Scientist: The target is a metallopeptidase family protein from Bacillaceae: MADYPRTGLRIRCEQGVHPEVKRACLEFAKWLRKEFEFPIRVVVYLKKDYQIKNKFTNELVSATFCAPFDKREEPYIRIATGDYRELLEENGQDDALAAILGSIAHEMGHYYQWIDDLDLDRAKRF

The starting antibody Fv, numbered sequentially along each chain, is: VH: QVQLVQSGAEVKKPGASVKVSCKAFGYYFALYFMHWVRQAPGQGLEWVGWILPIIGFTNYAQKFQGRVTMTRDTSISTAYMELSRLRSDDTAVYYCARAILYANRPGVLPYWGQGTMVTVSS VL: DIQMTQSPSSVSASVGDRVTIACRASQSIYKYLNWYQQRPGKAPQLLIYAASKLQSGVPSRFSGSGSGTDFTLTINSLQPEDFATYYCQQGFSFRLTFGGGTKLEIK

Predicted complex (target, then binder):
């Protein structure tokens, strides 16, 4: 039986994602759940691909937020991580991880904007 | 609707420090990279650095390393840039700018504050 | 750091003219090149990102092209409000750099 709406943040990591990216994203998610509310469940999929296709624009991008039309469907986030080794080589580990974590944060911005656009009381969304 | 509102003009003497603030409206402040860019009178744009407020990570231009500190207070949606050991050639307008990501790089700046004039003179 | 060289440093043109501004990177930045317009006394405004993508609200007379090291901004029918300084900026490196600017003056 499913509770509607389900809540919370979940990380799903595809096989082939760099171990440091997986570890950093899981630790980030623990911190995010303490600091932010997730009133509608959202899953972040970490993908091994260099890029992923945005289904609306048909462009290859590094991250997407899928906003369902039906409020009872759960949104999800996909993050391309296949360029991590190149980012690491070009910029060092701290900057490369910051870029990946920043992509998750960016898509969370779309998540909260989507929640705000649903006829919910803004004052109670946080 | 995204709006960045910066603190007012500052006049400082050489050797002092200045701290410029940038308050964000209309978006979730912690979740987006914030850049600082300066422009000396009659000159071009010069990148100072960025902060990712949610985790406090920073990256500074080499010429400012050791003199600049970027911080934030997420509870009031405000970013700060502090520049120490000021010299006359630090006289400039200082802008904050909110980035968007492209290809996992925080290098596109669609939203800018109004700028803060910092004048360094004897 | 990646150096960005703009040319010309200034240009005079008439309303209705086609104006082209060049930007060159010291190394390949792929398509991670942005263009900004700055009117006197104002903050810069994003015109184009990713070399050729128009920012929302930017008139279609502005276009960008190029990849690798060589990029151009084109204004196809210069309007009086286009008096400004234009900057290119690379976003490939996490340490951003701007070109020196091109001042566009109407005659």
């Amino acid at each position: 039986m499913a509770d509607y709406p389900r809540t919370g943040l979940r990380i799903r990591c595809e096989q082939g994602v760099h171990p440091e990216v997986k570890r950093a994203c899981l630790e980030f998610a623990k911190w995010l759940r303490k600091e932010f509310e997730f009133p509608i469940r959202v899953v972040v999929y970490l993908k091994k691909d260099y890029q992923i296709k945005n289904k609306f624009t048909n462009e290859l991008v590094s991250a997407t937020f899928c906003a369902p039309f039906d409020k009872r469907e759960e949104p999800y986030i996909r993050i391309a991580t296949g360029d991590y080794r190149e980012l690491l080589e070009e910029n060092g580990q701290d900057d490369a991880l910051a870029a990946i974590l920043g992509s998750i944060a960016h898509e969370m911005g779309h998540y909260y904007q989507w929640i705000d656009d649903l006829d919910l009381d803004r004052a109670k969304r946080f | 609707q995204v709006q960045l509102v910066q603190s007012g003009a500052e006049v400082k003497k050489p050797g002092a420090s200045v701290k410029v603030s940038c308050k964000a409206f209309g978006y979730y402040f912690a979740l987006y990279f914030m850049h600082w860019v300066r422009q000396a009178p009659g000159q071009g744009l010069e990148w100072v650095g960025w902060i990712l407020p949610i985790i406090g990570f920073t990256n500074y231009a080499q010429k400012f390393q050791g003199r600049v500190t970027m911080t934030r207070d997420t509870s009031i949606s405000t970013a700060y840039m502090e520049l120490s050991r000021l010299r006359s050639d630090d006289t400039a307008v200082y802008y904050c700018a909110r980035a968007i990501l492209y290809a996992n790089r925080p290098g596109v700046l669609p939203y800018w504050g109004q700028g803060t004039m910092v004048t360094v003179s004897s | 750091d990646i150096q960005m060289t703009q040319s010309p440093s200034s240009v005079s043109a008439s309303v209705g003219d086609r104006v082209t501004i060049a930007c060159r990177a010291s190394q390949s930045i792929y398509k991670y090149l942005n263009w900004y317009q700055q009117r006197p006394g104002k903050a810069p405004q994003l015109l184009i990102y990713a070399a050729s993508k128009l920012q929302s609200g930017v008139p279609s007379r502005f276009s960008g092209s190029g990849s690798g090291t060589d990029f151009t901004l084109t204004i196809n029918s210069l309007q009086p409000e286009d008096f400004a300084t234009y900057y290119c900026q690379q976003g490939f490196s996490f340490r951003l750099t701007f070109g020196g600017g091109t001042k566009l003056e109407i005659k």

All structures and outcomes here are computed predictions, not laboratory measurements.

What does VH p.Asn104Arg in CDR-H3 do?

Colleague: It is predicted to weaken binding greatly, so the starting design stays. VH Asn104 hydrogen bonds to the target's Asp83, Ser103 and the backbone of Ala80, while its own backbone bonds to Ser62. With arginine, the antibody cannot be placed reliably. A long, charged side chain probably cannot fit a polar site that suits a short amide.

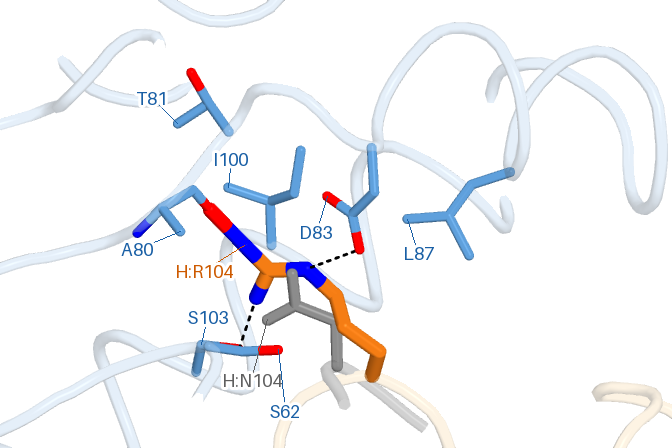
VH p.Asn104Arg is shown near target Ser62, Ala80, Asp83 and Ser103, with the old side chain gray, the new one orange and target residues blue. Only one of the repeated predictions is pictured each time, with dashes for its possible hydrogen bonds; some don't hold up in repeat predictions, and the text doesn't count them.

Scientist: What about VH p.Tyr28Trp/p.Ile54Leu, in CDR-H1 and CDR-H2?

Colleague: That candidate scores far below the start and is set aside. VH Tyr28 lies against target Tyr112 and hydrogen bonds to Asp116, while VH Ile54 meets a hydrophobic patch of target Phe28, Trp31, Leu32 and Phe36. The mutant's modelled complex is too uncertain to read. Tryptophan lacks the tyrosine hydroxyl and leucine branches differently from isoleucine, so either mutation, or both, could be responsible.

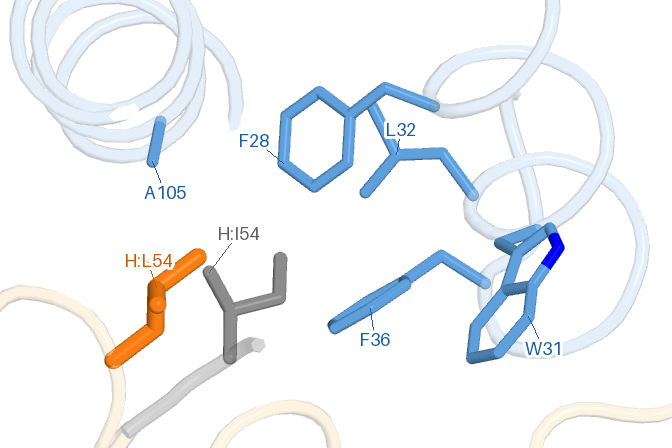
VH p.Ile54Leu appears with target Phe28, Trp31, Leu32 and Phe36.

Scientist: How does VL p.Phe92Lys in CDR-L3 fare?

Colleague: It is much more likely to bind, by the model, and becomes the best design so far. The phenylalanine rests against target Glu90 without offering anything to balance its charge. Lysine forms a salt bridge there, which probably explains the gain. Nearby, VL Phe94 also picks up a backbone hydrogen bond to target Asn91.

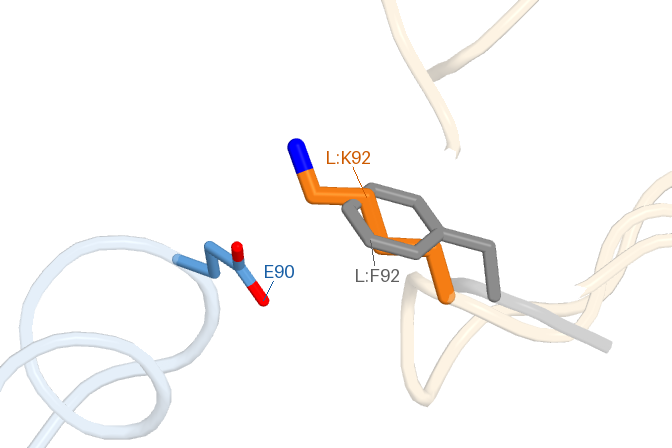
VL p.Phe92Lys is drawn beside target Glu90.

Scientist: With that lysine kept, what happens with VL p.Phe94Gln in the same loop?

Colleague: It is expected to hurt badly and is dropped. The phenylalanine touches target Leu87, Asn91, Asp95 and Ala99. Glutamine stays against Asn91 and Asp95 and hydrogen bonds to the Asp95 backbone, but loses Leu87, Ala99 and the backbone bond to Asn91. The new polar bond apparently cannot make up for the lost hydrophobic contact.

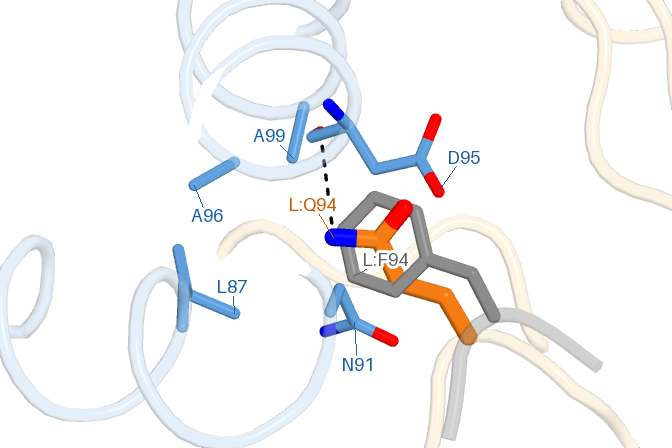
VL p.Phe94Gln is shown among target Leu87, Asn91, Asp95 and Ala99.

Scientist: And VL p.Phe94Leu?

Colleague: This one is predicted to strengthen binding, and it is carried forward. Leucine reaches the same target residues as phenylalanine, though without the backbone bond to Asn91, and VH Asn104 now also presses against target Asp83. Taken with the glutamine result, this suggests that the site needs a hydrophobic side chain, but not necessarily an aromatic one.

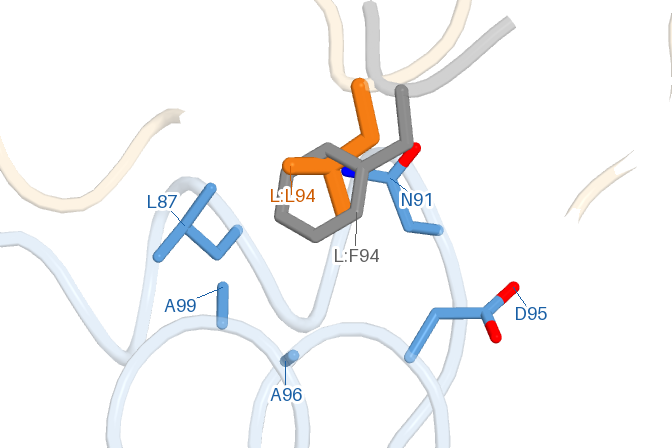
Target Leu87, Asn91, Asp95 and Ala99 are drawn around VL p.Phe94Leu.

Scientist: Back in CDR-H3, what is the effect of VH p.Arg105His?

Colleague: The model makes binding far less likely, so arginine stays. In the best design so far, VH Arg105 forms salt bridges with target Asp83 and Glu86 and leans on Leu87. The histidine candidate yields no trustworthy arrangement. Being shorter and mostly uncharged at neutral pH, histidine is presumably a poor partner for those acids.

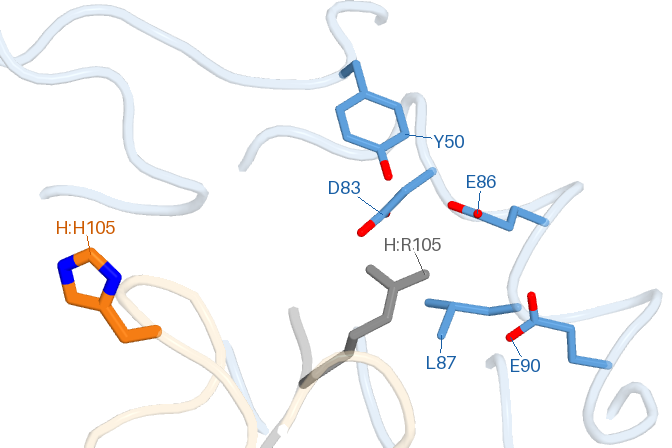
VH p.Arg105His is laid onto the earlier design's pose, near target Asp83, Glu86 and Leu87.

Scientist: What does VH p.Ile54Phe do?

Colleague: It scores far below the best design so far and is not kept. The isoleucine contacts target Phe28, Trp31 and Phe36, whereas phenylalanine ends up against Met108, Gly109 and Tyr112. Other contacts disappear too: VH Leu31 with target Tyr112, VH Tyr32 with target Gly109, and VH Phe57 with target Ala98. The ring seems too bulky for the original patch, shifting how the antibody sits.

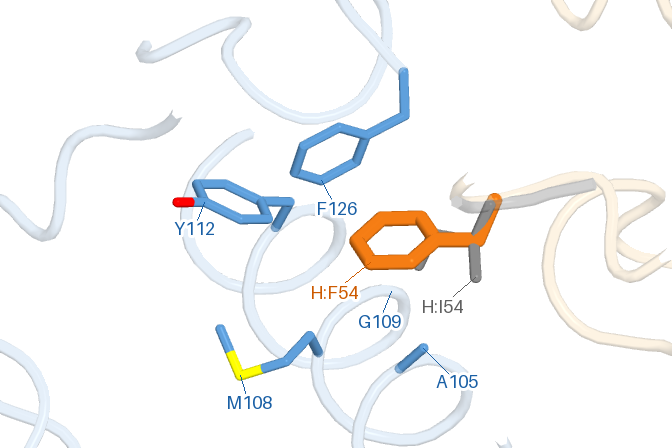
VH p.Ile54Phe is shown near target Met108, Gly109 and Tyr112, with the old binder laid onto the new pose.

Scientist: How about VH p.Leu101Met in CDR-H3?

Colleague: That is expected to help, and it joins the retained mutations. Leucine lies against target Ser103 and His106. Methionine keeps both and also reaches Gly102. Its flexible, unbranched chain may follow the helix more closely where glycine leaves the surface open.

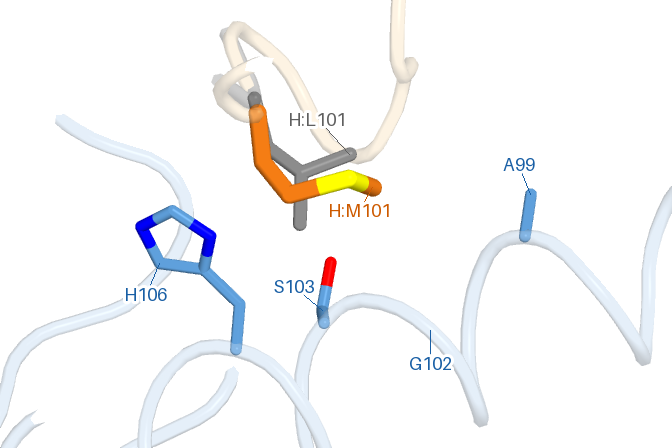
VH p.Leu101Met appears alongside target Gly102, Ser103 and His106.

Scientist: What comes of VL p.Tyr30Arg in CDR-L1?

Colleague: Predicted binding is about the same, so tyrosine remains. The tyrosine touches target Glu86 and hydrogen bonds to it. Arginine makes a salt bridge to Glu86 and a hydrogen bond to target Tyr50. One set of interactions may simply be worth as much as the other, so a new salt bridge is no guarantee of a gain.

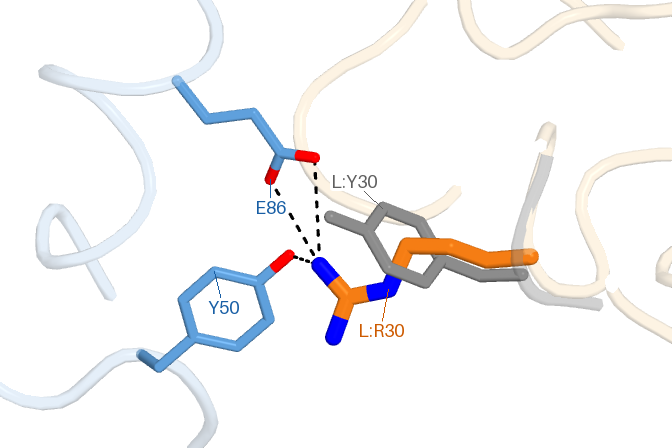
VL p.Tyr30Arg is drawn with target Tyr50 and Glu86.

Scientist: And VH p.Tyr28Thr/p.Ile100Leu, in CDR-H1 and CDR-H3?

Colleague: The pair is predicted to weaken binding sharply and is discarded. Beforehand, VH Tyr28 engages target Tyr112 and Asp116, and VH Ile100 sits against target His106. Afterward, there is no dependable placement to inspect. Threonine may be too short to stand in for tyrosine. Both candidates that replace VH Tyr28 fare poorly, but each carries another mutation, so neither isolates its role.

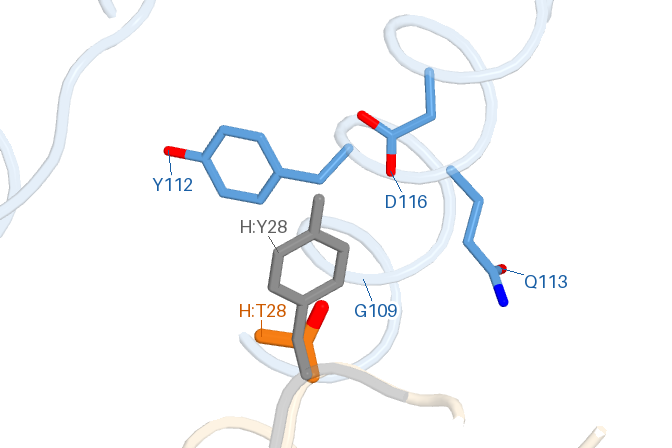
VH p.Tyr28Thr is laid onto the earlier design's pose, beside target Tyr112 and Asp116.

Scientist: What about VH p.Thr58Ile/VL p.Tyr30Leu?

Colleague: It scores about level with the best design so far, and neither mutation is kept. VH position 58, in CDR-H2, only grazes target Asp95 with either side chain. VL Leu30 gives up the hydrogen bond to target Glu86 and merely brushes that residue and Tyr50. Both positions look tolerant, although opposing effects could be cancelling.

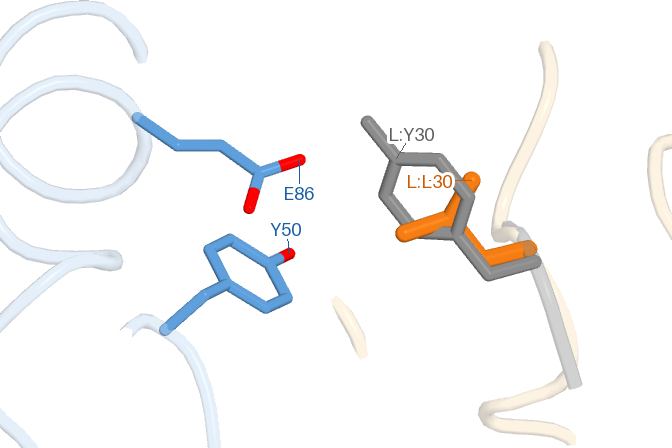
VL p.Tyr30Leu is shown near target Tyr50 and Glu86.

Scientist: How does VH p.Ile54Ala compare?

Colleague: It is about as likely to bind, by the model, and isoleucine stays. Alanine holds on to target Phe28 but no longer reaches Trp31 or Phe36. The contacts do not explain why that loss costs so little. Set beside the phenylalanine result, it suggests that this position accepts a smaller side chain more readily than a larger one.

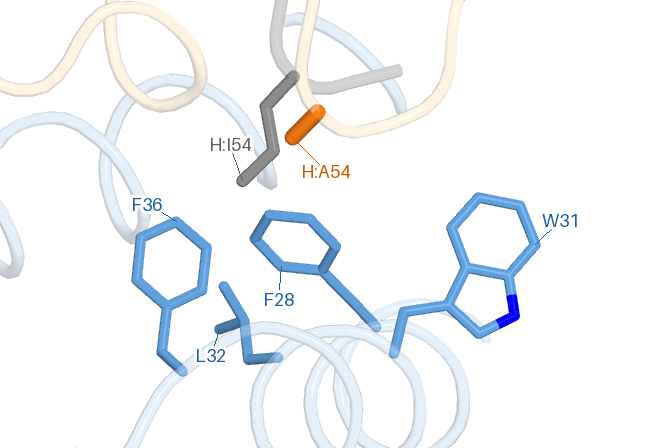
VH p.Ile54Ala appears with target Phe28, Trp31, Leu32 and Phe36.

Scientist: What does VL p.Lys53Arg in CDR-L2 do?

Colleague: It is expected to make little difference, so lysine is retained. Either side chain forms a salt bridge with target Glu59, and the shared positive charge probably matters more than the shape carrying it.

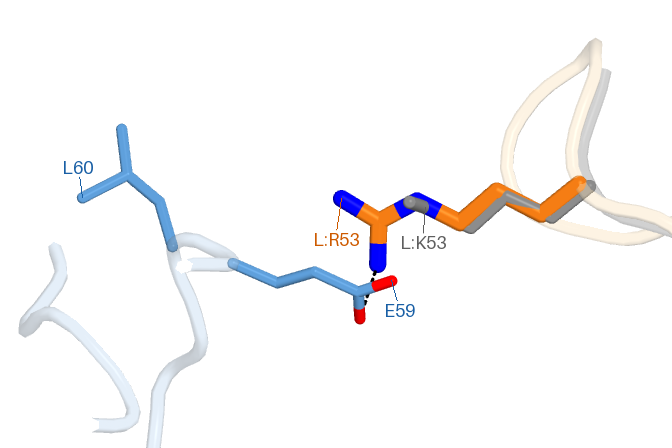
VL p.Lys53Arg is drawn next to target Glu59 and Leu60.

Scientist: And VH p.Phe57His/p.Ala103Gly, in CDR-H2 and CDR-H3?

Colleague: Together they are predicted to strengthen binding, and both are kept. Histidine preserves the phenylalanine's contacts with target Asp94 and Ala98 and adds a hydrogen bond to Asp95. VH position 103 only skims target Ser62 and Asp83, whether as alanine or glycine. A polar ring plausibly suits the acidic surroundings, while glycine may let its loop relax, but the credit cannot be divided.

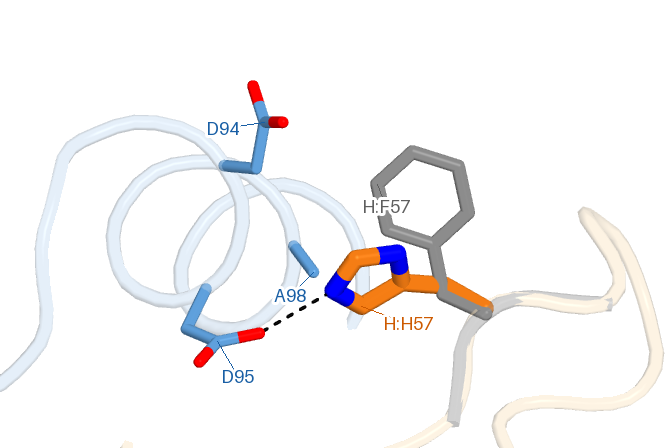
VH p.Phe57His is shown with target Asp94, Asp95 and Ala98.

Scientist: Which design ranks highest overall?

Colleague: The one carrying VH p.Phe57His/p.Leu101Met/p.Ala103Gly and VL p.Phe92Lys/p.Phe94Leu. It scores far above the start, and its interface is modelled with confidence. Its sequence is: VH: QVQLVQSGAEVKKPGASVKVSCKAFGYYFALYFMHWVRQAPGQGLEWVGWILPIIGHTNYAQKFQGRVTMTRDTSISTAYMELSRLRSDDTAVYYCARAIMYGNRPGVLPYWGQGTMVTVSS VL: DIQMTQSPSSVSASVGDRVTIACRASQSIYKYLNWYQQRPGKAPQLLIYAASKLQSGVPSRFSGSGSGTDFTLTINSLQPEDFATYYCQQGKSLRLTFGGGTKLEIK

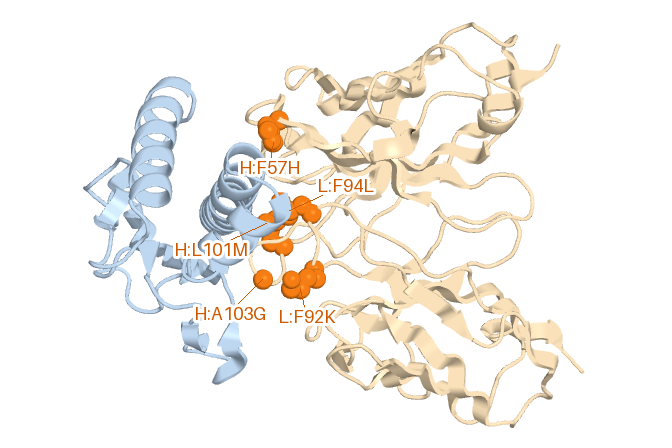
The whole final complex is shown with the target pale blue, the binder pale orange and the side chains that differ from the start as orange spheres.

Scientist: So what does this target want from a binder?

Colleague: The predictions favor positive charges facing the target's Asp83, Glu86 and Glu90, supplied by VH Arg105 and VL Lys92, and a compact hydrogen bonding residue like VH Asn104. They favor nonaromatic hydrophobic side chains along the helices: VL Leu94 against target Leu87 and Ala99, and VH Met101 over target Gly102 and His106. VH Tyr28 and Ile100 look worth keeping, as does VH His57 with Gly103, though that evidence comes only from paired mutations. VL position 53 takes either lysine or arginine, and VL position 30 allows some variety.

They argue against arginine at VH 104, histidine at VH 105, a polar side chain like glutamine at VL 94, and a bulky ring at VH 54, where isoleucine or alanine suffices.